# Fitting a minibinder to general stress protein 26

How does a small helical protein grip a surface made of strands and loops? On general stress protein 26 from an unclassified Aquimarina, the site mixed greasy and aromatic side chains with charges and exposed backbone. Covering the nonpolar parts meant finding room for the polar ones too.

The target sequence: MVKVTKNNIRNTIEEIQNAILITKLGYLPPHISLLQTKEFDNKGNIWFLSDKYSVCNQDLLISNEATLIYSKPESSYFLSLFGKGEIIDDPEKLEELYNEEDVTYVKKREKETLTAIKFEILKADYWDDLNRESNTIFTKDYLE

The starting binder, 70 residues in three helices: MKKYTNEEAIALLEKNMTFFATQPQESDESMPFLFLVGKAGATLILVEQGDERYQEELNKVEEKYEEYKN

Backbone model:
Amino acid sequence: MVKVTKNNIRNTIEEIQNAILITKLGYLPPHISLLQTKEFDNKGNIWFLSDKYSVCNQDLLISNEATLIYSKPESSYFLSLFGKGEIIDDPEKLEELYNEEDVTYVKKREKETLTAIKFEILKADYWDDLNRESNTIFTKDYLE
Amino acid sequence: MKKYTNEEAIALLEKNMTFFATQPQESDESMPFLFLVGKAGATLILVEQGDERYQEELNKVEEKYEEYKN
């Protein structure tokens, strides 16, 4: 049976890169943002560039729980991550993340309003829509 | 299959993502809806990339939206 490990989670994130972030959990309607993954670090956190005035940033300042989805257009399965998003304004970290790629989406924002989102994974699930099965792969454990 | 302009596709996919994300999130039923959020979002990325595969995927997502809306 195919089982996804923490290494498979990293491979999935790095392969897909584009993520769907759902914020404002517990309220209707929640908000949905499309973000490009900038880094999956060695502590297991996922990093994104964002804009401090964006809906997702504002939501995370109020309630930091969020769902993050990695899905490919033609795939019958997807990776769902539940966790916490933290807004990071550290200029050195921003410079590190920014130098990688200035995709069109990021270039629509002013550089002076640039921030980062650090997403800490609390639970990871794979969903197989063909077989209608869910597998919890990961609950928070430590990578320190 | 219906063909959409990029502008129409963006609007429909954003509506679809919001709709699916607002469906019941309790236990056993949340993952099929999260899957549809994921498919709609991945399709929107195709639109933004100019990838014509989005037409087929958008029709599938719209069909699911109509199924659940009623």
């Amino acid at each position: 049976m195919v089982k996804v490990t923490k290494n498979n989670i990293r491979n999935t994130i790095e392969e897909i890169q584009n993520a769907i972030l759902i914020t404002k959990l517990g309220y209707l309607p929640p908000h949905i943002s499309l973000l490009q993954t900038k880094e999956f670090d060695n502590k297991g956190n996922i990093w994104f560039l964002s804009d401090k005035y964006s809906v997702c940033n504002q939501d995370l300042l109020i309630s930091n729980e969020a769902t993050l989805i990695y899905s490919k257009p033609e795939s019958s399965y997807f990776l769902s991550l539940f966790g916490k998003g933290e807004i990071i304004d550290d200029p050195e970290k921003l410079e590190e993340l920014y130098n990688e790629e200035d995709v069109t989406y990021v270039k629509k924002r002013e550089k002076e309003t640039l921030t980062a989102i650090k997403f800490e994974i609390l639970k990871a699930d794979y969903w197989d829509d063909l077989n209608r099965e869910s597998n919890t792969i990961f609950t928070k454990d430590y990578l320190e | 299959m219906k063909k959409y302009t990029n502008e129409e596709a963006i609007a429909l996919l954003e509506k679809n993502m919001t709709f699916f994300a607002t469906q019941p999130q309790e236990s056993d039923e949340s993952m099929p809806f999260l899957f549809l959020v994921g498919k709609a979002g991945a399709t929107l990325i195709l639109v933004e990339q100019g990838d014509e595969r989005y037409q087929e995927e958008l029709n599938k997502v719209e069909e699911k939206y109509e199924e659940y809306k009623n």

All structures and binding changes here came from computational prediction, with nothing measured at the bench. Each mutant was compared with the baseline, the best design up to that point.

## 1. G38V

With G38V, predicted binding was far weaker. The binder's Gly38, in helix 2, had only grazed the target's Ile20, Ile69 and Ser71, and the valine mutant could not be placed confidently. The helix probably lay too close to the target here to admit a branched side chain.

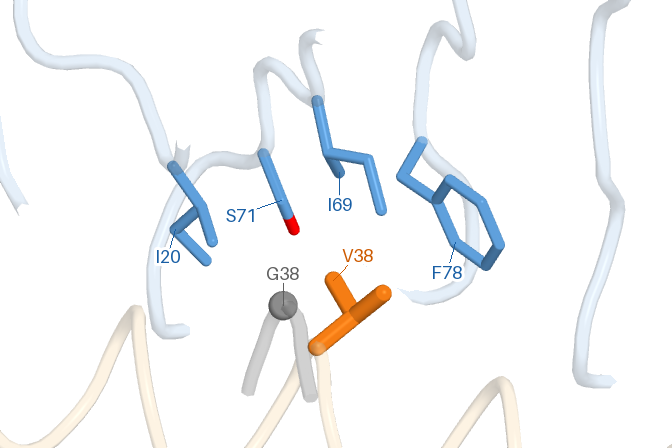
G38V near target Ile20, Ile69 and Ser71, with the old side chain gray, the new one orange and target residues blue. These views use one predicted model apiece and draw its polar contacts as dashes; the text goes by what most predictions agree on, which may be fewer bonds.

## 2. L34K

L34K weakened predicted binding. The binder's Leu34, also in helix 2, had rested on the target's Ile69 and Phe78. Lysine reached the same partners, but presumably paid for bringing a charge onto a greasy patch.

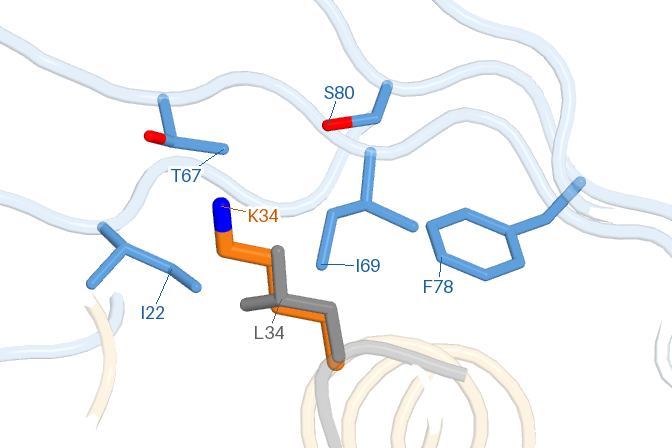
L34K beside target Ile69 and Phe78.

## 3. I45Y

Predicted binding grew stronger with I45Y, which became the baseline. In helix 2, the binder's Ile45 had packed against the target's Asn18. Tyrosine kept that contact, extended to the target's Ala19 and Leu34, and hydrogen-bonded to the backbone of its Ala19 and Leu35. A ring tipped with a hydroxyl apparently suited strands offering both nonpolar surface and polar backbone.

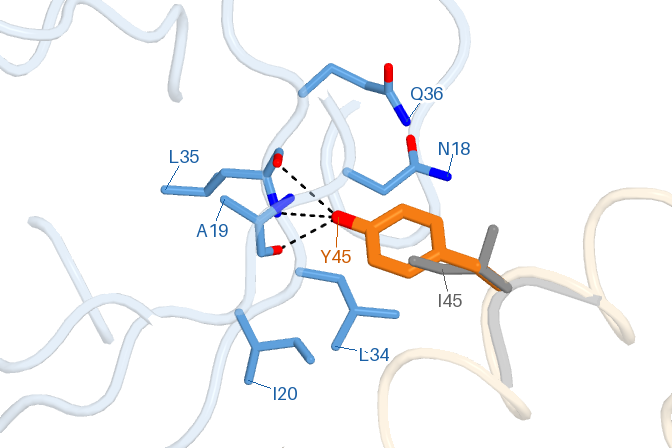
I45Y among target Asn18, Ala19, Leu34 and Leu35.

## 4. R53Y

R53Y left predicted binding about the same, so arginine stayed. The binder's Arg53, in helix 3, had formed a salt bridge with the target's Glu74, and tyrosine packed against that glutamate instead. Either the charge pair was worth little or the packing made up for it.

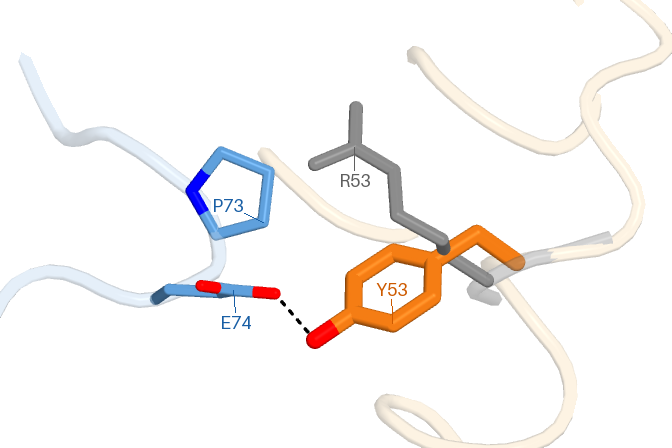
R53Y near target Pro73 and Glu74.

## 5. K39H

K39H also made little difference to predicted binding and was not kept. From helix 2, the binder's Lys39 had hydrogen-bonded to the loop backbone at the target's Lys72, Pro73 and Ser75. Histidine merely brushed the target's Ser71, suggesting that those bonds were dispensable.

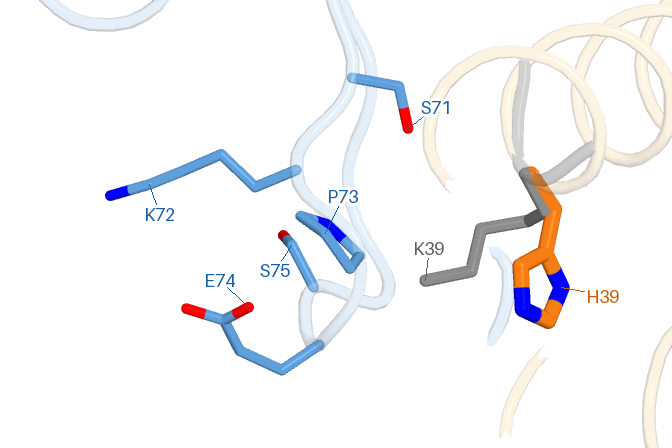
K39H beside the target loop from Ser71 to Ser75.

## 6. L34N

L34N gave weaker predicted binding. Where the binder's leucine had covered the target's Ile69 and Phe78, the shorter, polar asparagine packed only on Phe78. Together with the lysine mutant, this pointed to a preference for a hydrophobic side chain.

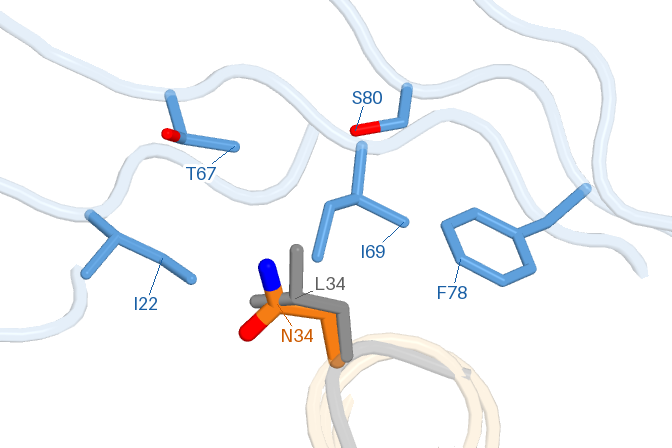
L34N facing target Ile69 and Phe78.

## 7. K39F

Predicted binding fell sharply with K39F. The binder lost the lysine that had bonded to the target's loop backbone, and no reliable pose emerged. Since histidine had given up those bonds harmlessly, the likelier trouble was a larger, wholly nonpolar ring beside a polar loop.

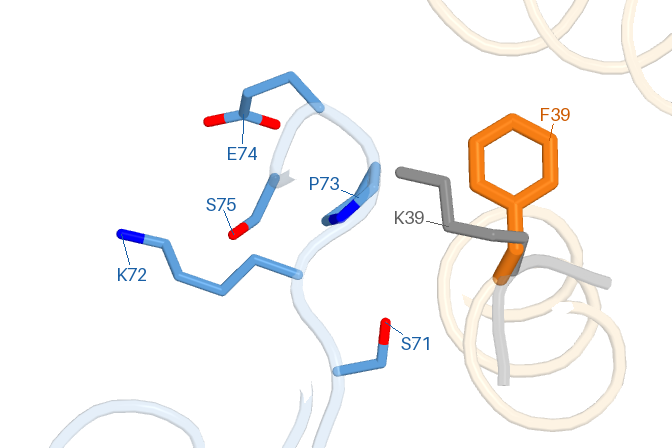
K39F, laid onto the baseline's pose, near target Ser71 to Ser75.

## 8. E57M

After E57M, predicted binding was essentially unchanged. The binder's Glu57, in helix 3, had skimmed the target's Pro73. Methionine packed against that proline, but the added contact brought no clear benefit, and glutamate stayed.

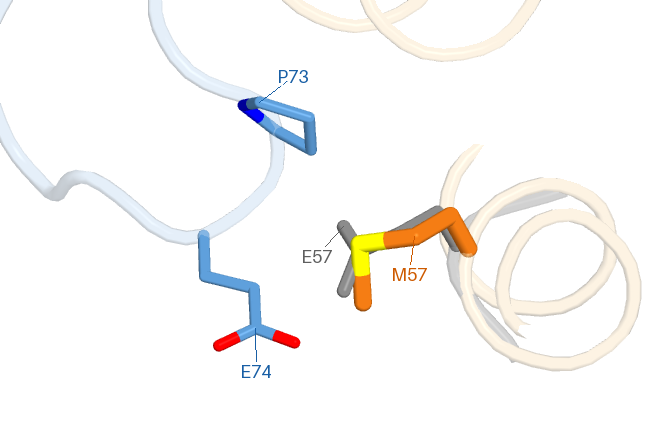
E57M near target Pro73 and Glu74.

## 9. Y45G

Y45G made predicted binding much weaker. Glycine scarcely reached the target's Asn18, giving up the tyrosine's packing there and on the target's Ala19 and Leu34, along with its backbone hydrogen bonds. Glycine may also have loosened the helix. The order of tyrosine, isoleucine, then glycine suggested that filling this space mattered.

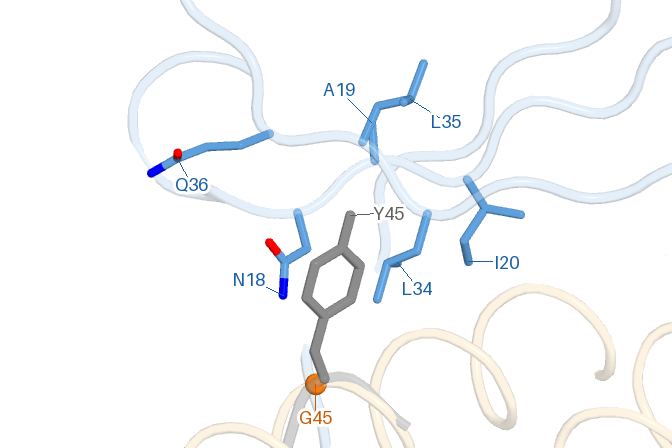
Y45G opposite target Asn18, Ala19, Leu34 and Leu35.

## 10. K39N

With K39N, predicted binding was weaker. Asparagine lost the lysine's backbone bonds and only grazed the target's Ser71 and Ser75, although the binder's Met31 gained contact with the target's Ser80. The contacts did not explain why histidine had fared better; asparagine's poorer fit to a helix was one possibility.

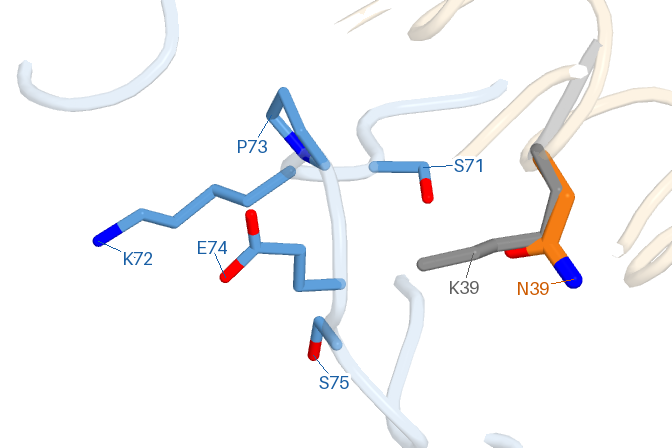
K39N beside the target loop from Ser71 to Ser75.

## 11. E48K

E48K had no appreciable effect on predicted binding and was set aside. The binder's Glu48, in helix 2, had lain just within reach of the target's Leu34, and lysine packed against it. Tolerance of either charge suggested a peripheral position.

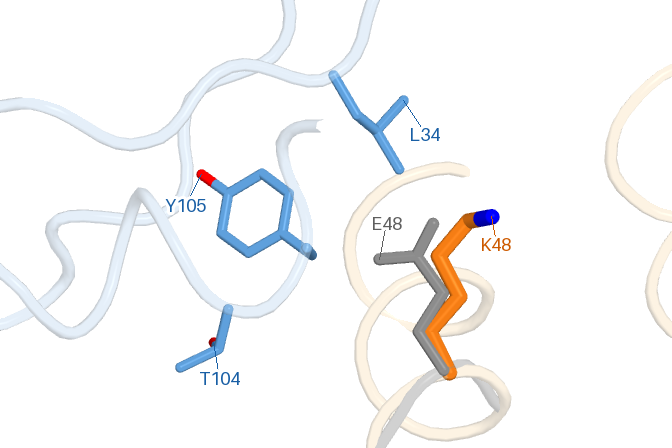
E48K near target Leu34, Thr104 and Tyr105.

## 12. P32W

Much weaker predicted binding followed P32W. The binder's Pro32, in helix 2, had nestled against the target's Trp127 and Arg132. Tryptophan retained only Arg132, and the binder's Phe35 lost touch with the target's Ser76. The bulky ring probably disturbed a fit that depended on proline's compact shape.

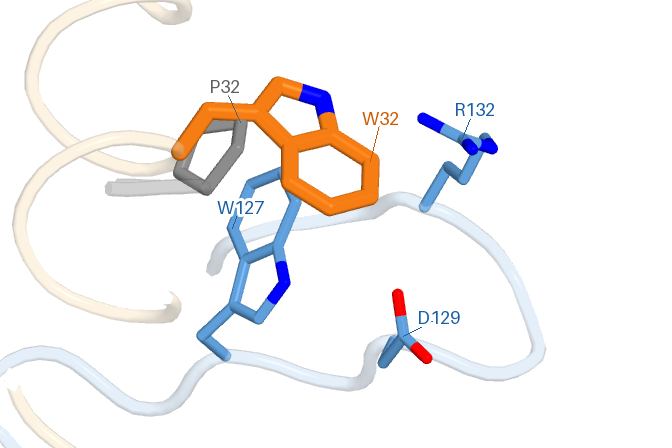
P32W beside target Trp127, Asp129 and Arg132.

## 13. E57Y

E57Y strengthened predicted binding and joined I45Y in the baseline. Whereas the binder's glutamate had hardly met the target's Pro73, tyrosine packed on both Pro73 and Glu74, and the binder's Phe35 picked up the target's Tyr77. Methionine had removed the same charge without benefit, so the broad ring, a good partner for proline, seemed the likelier cause.

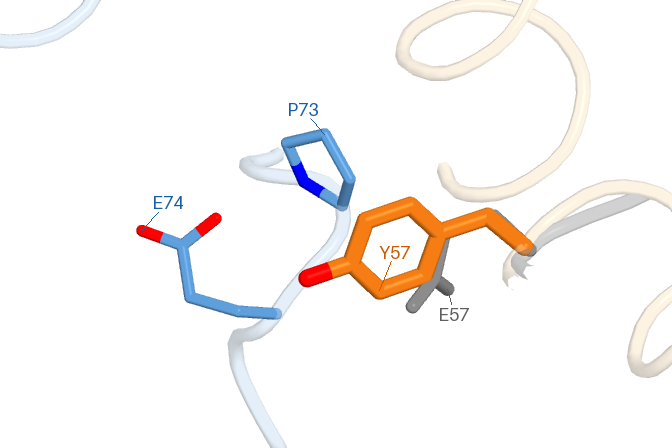
E57Y against target Pro73 and Glu74.

## 14. E67K

Predicted binding held roughly level with E67K, which was not carried forward. Neither glutamate nor lysine at this position, late in the binder's helix 3, made lasting contact with the target, consistent with the indifference to charge.

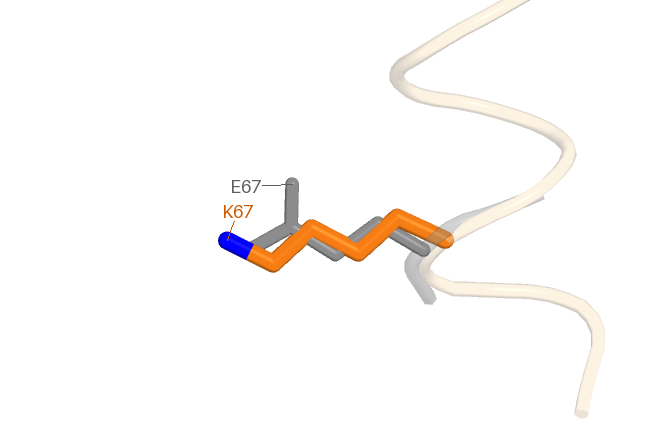
E67K, with no target residue close enough to draw.

## 15. L46I

L46I left predicted binding far weaker. The binder's Leu46, in helix 2, had packed on the target's Pro73, while the isoleucine mutant yielded no trustworthy pose. Isoleucine branches nearer the backbone, which might have upset local packing, but without a pose the cause remained uncertain.

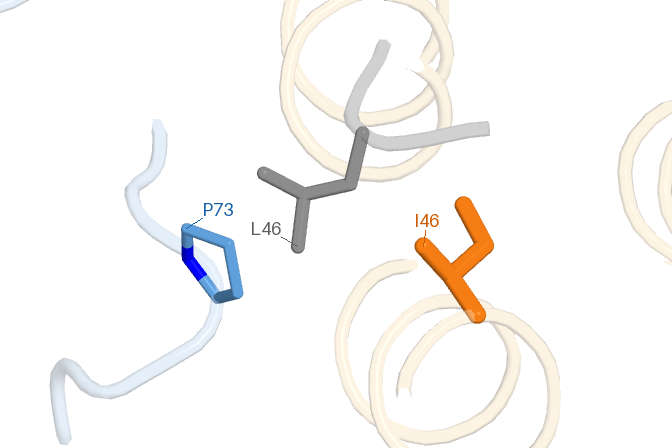
L46I, laid onto the baseline's pose, near target Pro73.

## 16. P24A

P24A produced stronger predicted binding and was kept. Neither proline nor alanine, in the binder's helix 1, touched the target consistently, but the neighbors rearranged. The binder's Gln25 gained hydrogen bonds to the backbone of the target's Gly26 and Tyr27. The binder's Thr18 met the target's Pro29, while the binder's Thr22 left the target's Leu28. Removing proline's backbone constraint plausibly let this segment settle against the loop.

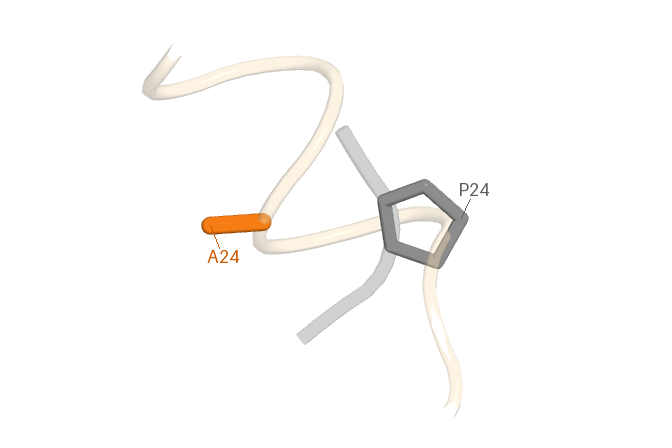
P24A, with the old binder laid onto the new pose and no target residue close enough to draw.

## What this target wants from a binder

The best design combined P24A, I45Y and E57Y. Its interface was modelled confidently, and its predicted binding was far stronger than at the start.

The final sequence: MKKYTNEEAIALLEKNMTFFATQAQESDESMPFLFLVGKAGATLYLVEQGDERYQEYLNKVEEKYEEYKN

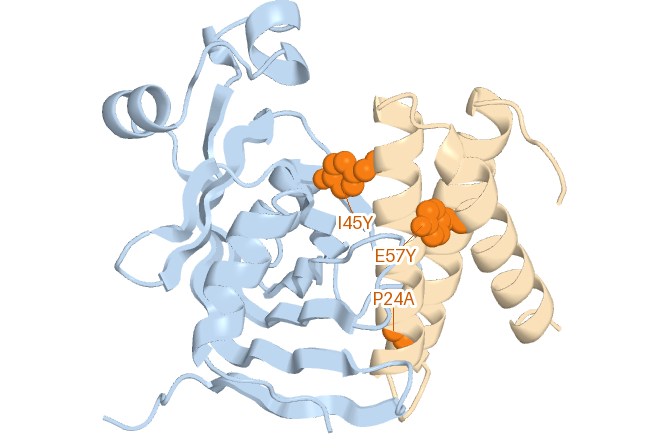
The final complex, with the target pale blue, the binder pale orange and the side chains that differ from the start as orange spheres.

Binder helix 2 carried most of the interface. There, the predictions favored tiny glycine at 38, compact proline at 32 against the target's Trp127, hydrophobic leucine at 34 on the target's Ile69 and Phe78, and tyrosine at 45, combining packing with backbone hydrogen bonds. The binder's Met31 and Phe35 also covered the target's Phe78 and Trp127, though neither was varied.

Around the target's Pro73, the predictions favored the binder's Leu46 and Tyr57, with lysine or histidine at 39. In helix 1, they preferred alanine to proline at 24, with neighboring Gln25 bonding to the target's backbone. Binder positions 48, 53 and 67 tolerated the substitutions tried.

The predictions argued against added bulk at binder positions 32 and 38, polar or charged side chains at 34, phenylalanine or asparagine at 39, an empty space at 45, and even the seemingly mild exchange to isoleucine at 46.